Researcher: The surface our nanobody covers on YgiN, a bacterial quinol monooxygenase, is a helical stretch with a loop and strand beside it.

The target sequence is MVKLAILAKLEAKPGKENELAELLINALPLVQQELGTVSWYALKLGPTTFGIFDTFESEESRQTHLSGKLVAALMSAADDLFEPEPSIELAEIIAFK

The starting nanobody is QVQLQESGGGLVQAGGSLRLSCAVSGSNLFIPIMGWYRQAPGKQREFVASILRDGDTNYRDSVKGRFTISRDNAKNTVYLQMNSLKPEDTAVYYCNALIEDLDGGEPAIFYWGQGTQVTVSS

Co-folded model of the target and the binder:
Amino acid sequence: MVKLAILAKLEAKPGKENELAELLINALPLVQQELGTVSWYALKLGPTTFGIFDTFESEESRQTHLSGKLVAALMSAADDLFEPEPSIELAEIIAFK
Amino acid sequence: QVQLQESGGGLVQAGGSLRLSCAVSGSNLFIPIMGWYRQAPGKQREFVASILRDGDTNYRDSVKGRFTISRDNAKNTVYLQMNSLKPEDTAVYYCNALIEDLDGGEPAIFYWGQGTQVTVSS
């Protein structure tokens, strides 16, 4: 039963929209290795705006995700692909299906 | 209040070595990833290396085999051992970390240090 989430938003640098989308698509195998990440969605929210929404059953599982290979890949790509200061919101899930 | 403090920069001749350190101050922190970036005059800031809490590392190709990142989780400190330095490594080096303050209920955010100058002379 999922209880916790992360909602992140990434703003692509001009002309890097497709590369950022590809990074997120290609990140799926990295996240699939994370048993505690119950759901993971890479989102296109607008022409230059992307999101990541993911869900967890515990704080430990969420912390493991934040310490995972996806976050390392984003850190290494940040200066090239998206604007600084991505928003990363830690959330409690109050309803789900 | 979370602060990042870099040290260890300086002037060194090509082929030399430097060790950078960055200490994170604050209590009750979760720090999933730490790393180093650099910026040379007139250039875009670029990634150098990162290290996950479990010790897994990632490096920019141009520094692989010359630079080693490590971290001491008990001290909340990240290090960058820089060997075989080249003039092209001349830059301001910035410490960076994703940090969640477990007391505050605040979002996890990236913090940056003030930077430390590394100058490699030929």
């Amino acid at each position: 039963m999922v209880k916790l989430a992360i909602l992140a938003k990434l703003e692509a640098k001009p002309g890097k929209e497709n590369e950022l989308a590809e990074l997120l698509i290609n990140a799926l195998p990295l996240v699939q290795q994370e048993l505690g990440t119950v759901s993971w969605y890479a989102l296109k929210l607008g022409p230059t705006t992307f999101g990541i929404f993911d869900t967890f059953e515990s704080e430990e599982s969420r912390q493991t995700h934040l310490s995972g290979k996806l976050v390392a890949a984003l850190m290494s790509a940040a200066d090239d692909l998206f604007e600084p200061e991505p928003s990363i919101e830690l959330a409690e899930i109050i309803a789900f299906k | 209040q979370v602060q990042l403090q870099e040290s260890g920069g300086g002037l060194v001749q090509a082929g030399g070595s430097l060790r950078l350190s960055c200490a994170v101050s604050g209590s009750n922190l979760f720090i999933p990833i730490m790393g180093w970036y650099r910026q040379a005059p007139g250039k875009q800031r670029e990634f150098v290396a990162s290290i996950l809490r479990d010790g897994d590392t990632n490096y920019r190709d141009s520094v692989k085999g010359r630079f080693t990142i490590s971290r001491d989780n008990a001290k909340n400190t990240v290090y960058l051992q820089m060997n075989s330095l080249k003039p092209e490594d001349t830059a301001v080096y910035y410490c960076n970390a994703l940090i969640e303050d477990l007391d505050g209920g605040e979002p996890a955010i990236f913090y940056w240090g003030q930077g430390t100058q590394v100058t490699v002379s030929s």

Modeller: All structures and binding outcomes here are computer predictions, not measurements. Numbering runs sequentially along each chain, with no antibody scheme. Every edit is to the binder, made on the best design so far.

Researcher: Should P32→Y, in CDR1, go into affinity maturation?

Modeller: No; it is predicted to undermine binding severely. P32 rests against target L66 and S67, and with tyrosine no reliable complex emerges. The larger ring may not fit, or the loop may need proline's rigidity.

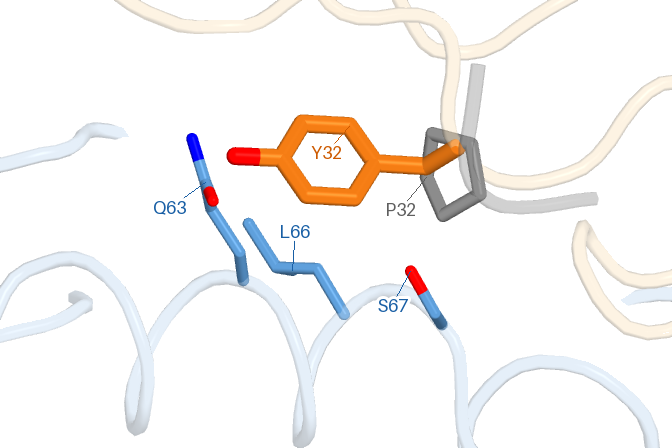
P32→Y beside target Q63, L66 and S67, with the old side chain gray, the new one orange and target residues blue. Throughout, dashed lines are the polar contacts of just the one model drawn; only those that persist from model to model count as bonds in the text.

Researcher: How would you rate D56→S, in CDR2?

Modeller: Strongly negative for predicted affinity. D56 forms a salt bridge with target K69, which neutral serine cannot replace. The binder's placement becomes uncertain, suggesting that this charge pair helps anchor it.

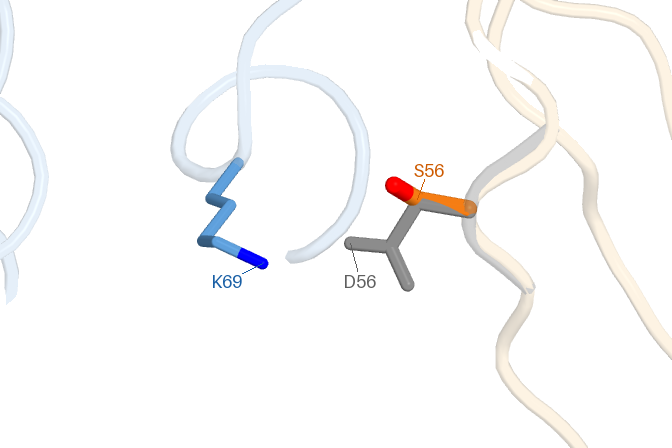
D56→S near target K69, with the variant overlaid on the earlier pose.

Researcher: What's the likely effect of L52→F and N58→Q in CDR2, with P107→V in CDR3?

Modeller: A large predicted loss in binding. L52 lies against target S67, G68 and A72, while N58 and P107 only graze the target. The variant has no dependable pose. Phenylalanine might crowd that surface, but no edit can be singled out.

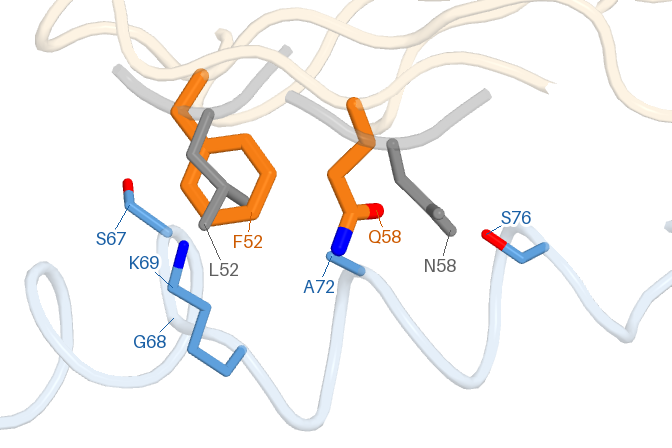
L52→F and N58→Q with target S67, G68, K69, A72 and S76.

Researcher: Tighter or looser binding after E100→V, in CDR3?

Modeller: Much tighter in the prediction, so we carry it forward. E100 touches target L90 but sits near the similarly charged target E59. Valine keeps the L90 contact and presumably relieves the repulsion. Binder A108 also settles against target I88.

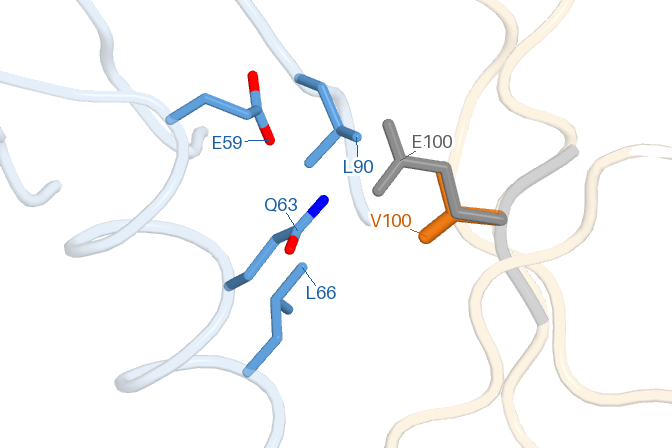
E100→V with target E59, Q63, L66 and L90.

Researcher: Should we adopt F30→Y and P32→W in CDR1, plus S50→F in CDR2?

Modeller: No; predicted binding drops sharply. Originally, F30 contacts target Q63 and L66, P32 meets L66 and S67, and S50 brushes M75. With all three enlarged, no convincing pose remains. Another aromatic at 32 echoes the first round, though the other edits could contribute.

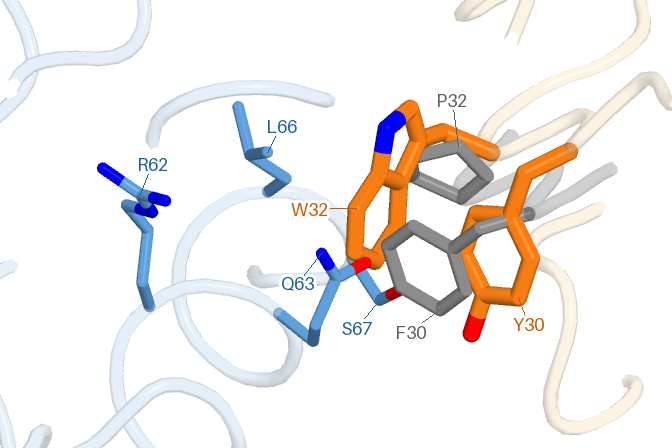
P32→W and F30→Y with target R62, Q63, L66 and S67.

Researcher: Is L52→R positive, negative or null?

Modeller: Negative, by the prediction. Arginine still touches target G68 and A72 and hydrogen-bonds to the S67 backbone. But binder I33 loses target V71, and the D56 salt bridge disappears. A positive charge near target K69 plausibly disturbs that pairing.

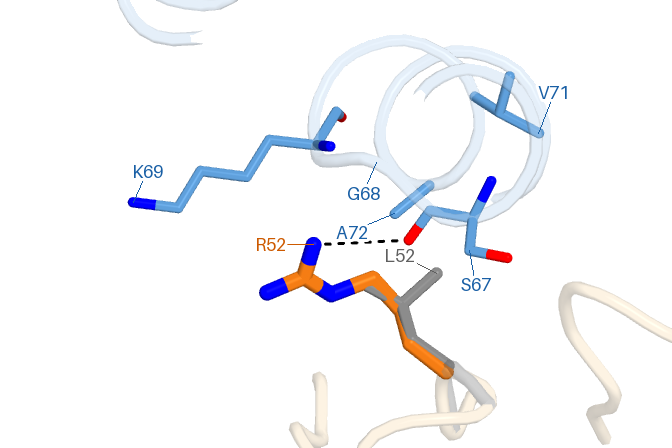
L52→R with target S67, G68, K69, V71 and A72.

Researcher: What should we expect from I33→W, in CDR1?

Modeller: A predicted gain in binding, and we keep it. Isoleucine touches target V71, A72 and M75; tryptophan holds only V71 and M75. Binder Y37 and N96 stop packing against M75, while binder F110 gains target E85. The broad ring may cover this hydrophobic patch better, though the contacts alone don't explain the gain.

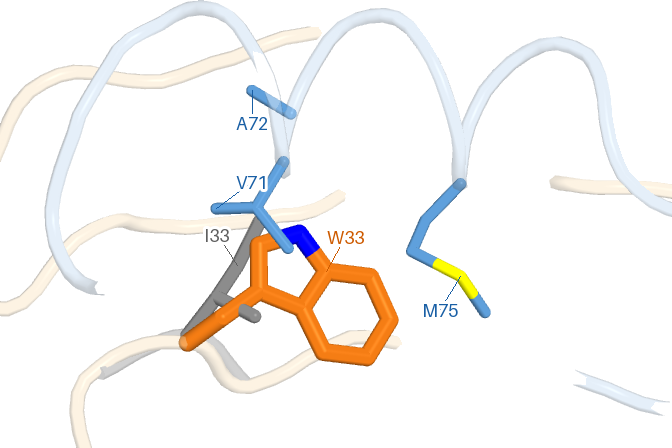
I33→W with target V71, A72 and M75.

Researcher: Tighter or looser with G104→L, E106→V and P107→A, all in CDR3?

Modeller: Tighter, as modelled, and all three stay. E106 only skims target L90, whereas V106 forms a backbone-to-backbone hydrogen bond with it. Position 107 remains in light contact, and 104 has no consistent partner before or after. The loop probably pairs better with the target strand, but this round cannot apportion credit.

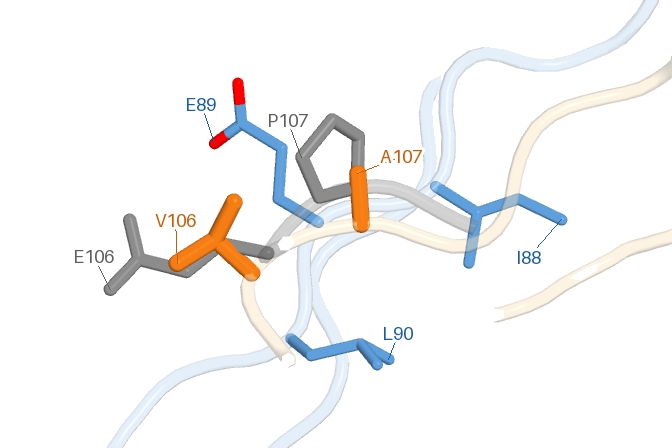
E106→V and P107→A along target I88, E89 and L90.

Researcher: Should W33→I, N58→T and V106→T go in together?

Modeller: Optional; predicted binding is about the same, so the best design so far stands. Isoleucine regains target A72, and binder Y37 and N96 return to M75, while F110 loses M75 and I88. Position 58 still only grazes the helix. T106 keeps the backbone bond to target L90, so that bond doesn't require valine. Opposing effects could be cancelling.

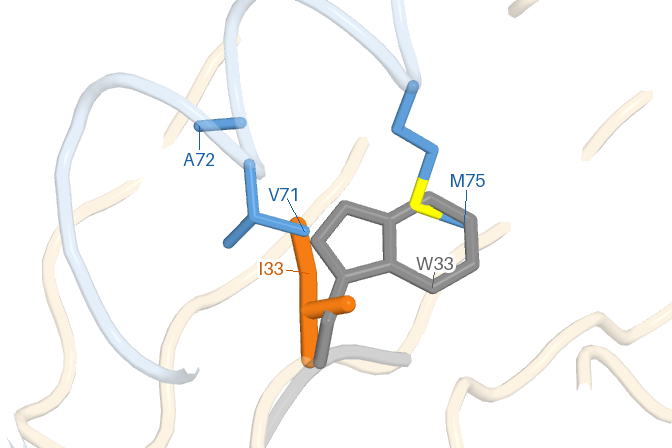
W33→I with target V71, A72 and M75.

Researcher: How do you rate N58→F with the CDR3 edits G105→L and A108→V?

Modeller: Negative for computed affinity. F58 makes firmer contact with target A72, and 105 stays peripheral. V108 keeps alanine's packing and backbone bond with target I88, adding L66 and L90. However, binder L98 shifts from I88 to M75, and binder W112 loses its packing on E85. The added bulk may displace neighbours, though no edit is isolated.

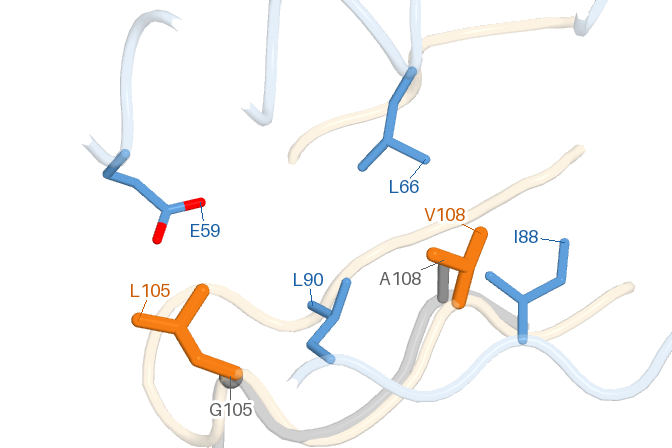
A108→V and G105→L with target E59, L66, I88 and L90.

Researcher: What's the likely effect of G105→R alone?

Modeller: No real change in predicted binding, so glycine stays. It lightly touches target R62 and L90, while arginine lies against target E59 with no salt bridge evident. This position seems to have room for a long side chain without profiting from it.

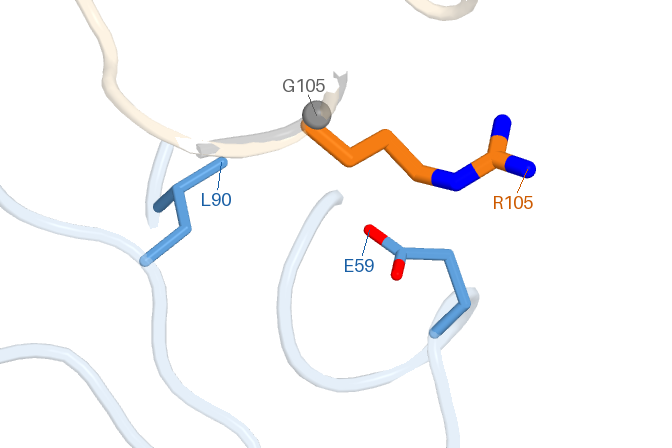
G105→R with target E59 and L90.

Researcher: Tighter or looser after restoring proline with A107→P?

Modeller: Looser, the prediction says. Alanine brushes target I88, E89 and L90; proline brushes only the first two. Its ring may restrict the backbone between the two binder residues that hydrogen-bond to the strand. This suggests P107→A contributed to the earlier gain.

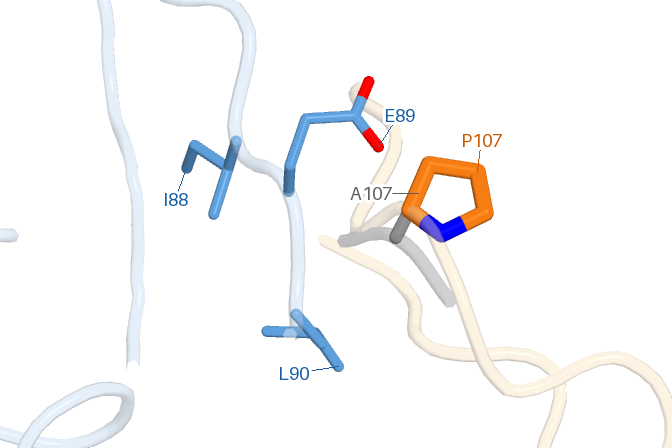
A107→P beside target I88, E89 and L90.

Researcher: Should F30→L, W33→Y and L52→H be taken forward?

Modeller: No; binding is predicted to suffer badly. L30 retains target Q63 and L66, but Y33 loses V71, and H52 trades G68 for V71. Binder P32 leaves S67. In the framework, Y37 loses its hydrogen bond to the target M75 backbone, and R45 its salt bridge with D79. The binder seems to shift broadly, with no single cause identifiable.

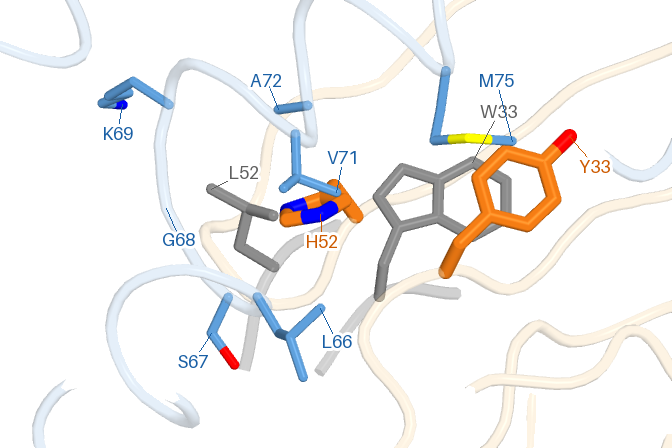
L52→H and W33→Y with target L66, S67, G68, K69, V71, A72 and M75.

Researcher: Positive, negative or null for W33→L?

Modeller: Negative, going by the prediction. Leucine keeps target M75 but loses V71, and binder L98 comes off target I88. Tryptophan and isoleucine can both reach V71, so shape probably matters as well as hydrophobicity.

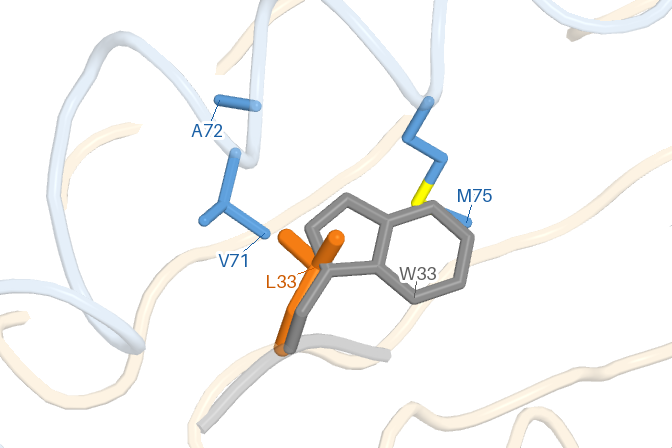
W33→L with target V71, A72 and M75.

Researcher: What is A108→T likely to do?

Modeller: It brings a large predicted loss in binding. Alanine packs against target I88 and bonds to its backbone; threonine merely skims I88 and E89. Binder N58 gains a hydrogen bond to target S76 and L98 gains M75, but W33 loses V71, L52 loses G68, and the R45 salt bridge breaks. A branched, polar side chain probably suits this snug hydrophobic spot poorly.

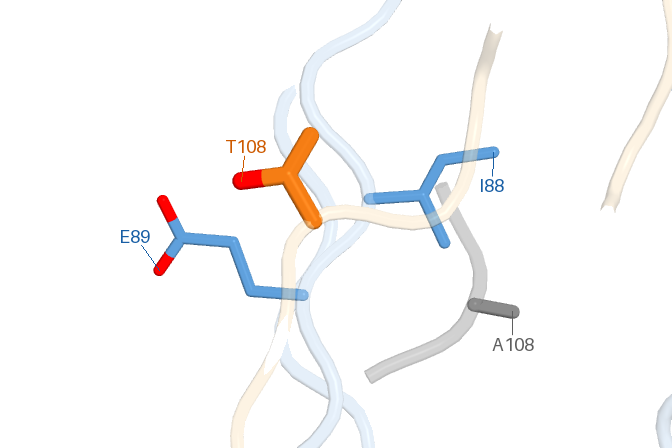
A108→T near target I88 and E89, with the old binder overlaid on the new pose.

Researcher: Tighter or looser with W33→S, D56→S and A107→Y?

Modeller: Much looser, as computed. S33 keeps target M75 but loses V71, S56 gives up the K69 salt bridge, and binder L98 loses I88. Y107 rests on target E89, which alanine only brushes. D56→S is damaging alone in an earlier round, making it a suspect, though not necessarily the only one.

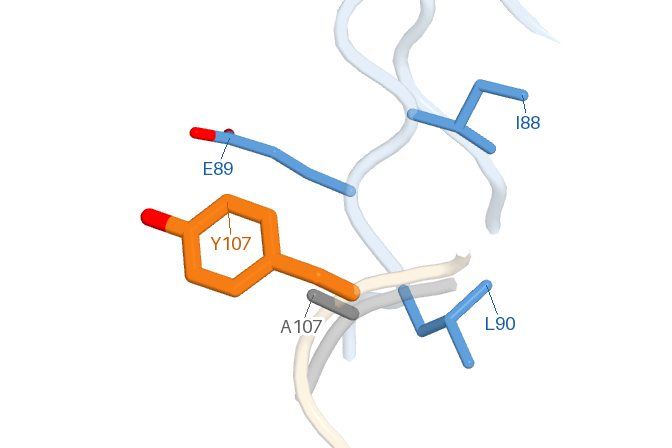
A107→Y with target I88, E89 and L90.

Researcher: Which design comes out best overall?

Modeller: The one carrying I33→W, E100→V, G104→L, E106→V and P107→A. Its modelled interface is confident, and its predicted binding is far better than the starting design's.

Its sequence is QVQLQESGGGLVQAGGSLRLSCAVSGSNLFIPWMGWYRQAPGKQREFVASILRDGDTNYRDSVKGRFTISRDNAKNTVYLQMNSLKPEDTAVYYCNALIVDLDLGVAAIFYWGQGTQVTVSS

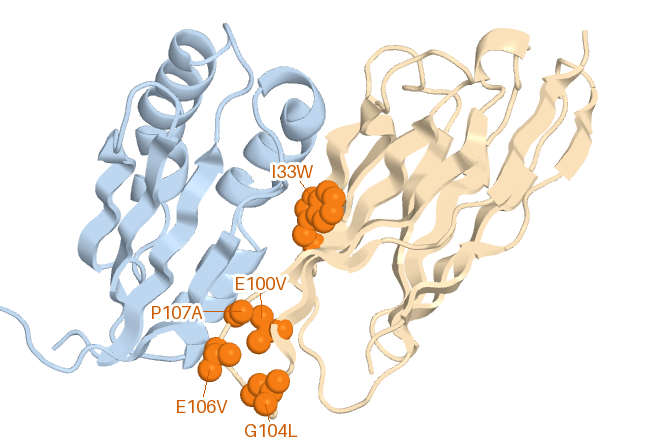
The final complex, with the target pale blue, the binder pale orange and changed side chains as orange spheres.

Researcher: So what does this target want from a binder?

Modeller: Along the helical surface, the predictions favor well-fitted hydrophobic side chains: binder F30 and P32 at target L66, L52 over G68 and A72, and W33 spanning V71 and M75, with isoleucine a possible alternative. They favor keeping binder D56 paired with target K69 and R45 with D79, along with Y37's bond to the M75 backbone.

Along the strand, they favor backbone hydrogen bonds from binder 106 and 108 to target L90 and I88, with alanine at 107 and 108. Binder L98, V100 and F110 supply nonpolar packing there, and W112 meets target E85. They disfavor a negative charge at 100, arginine at 52, large aromatics at 32, leucine at 33, proline at 107 and branched side chains, especially threonine, at 108.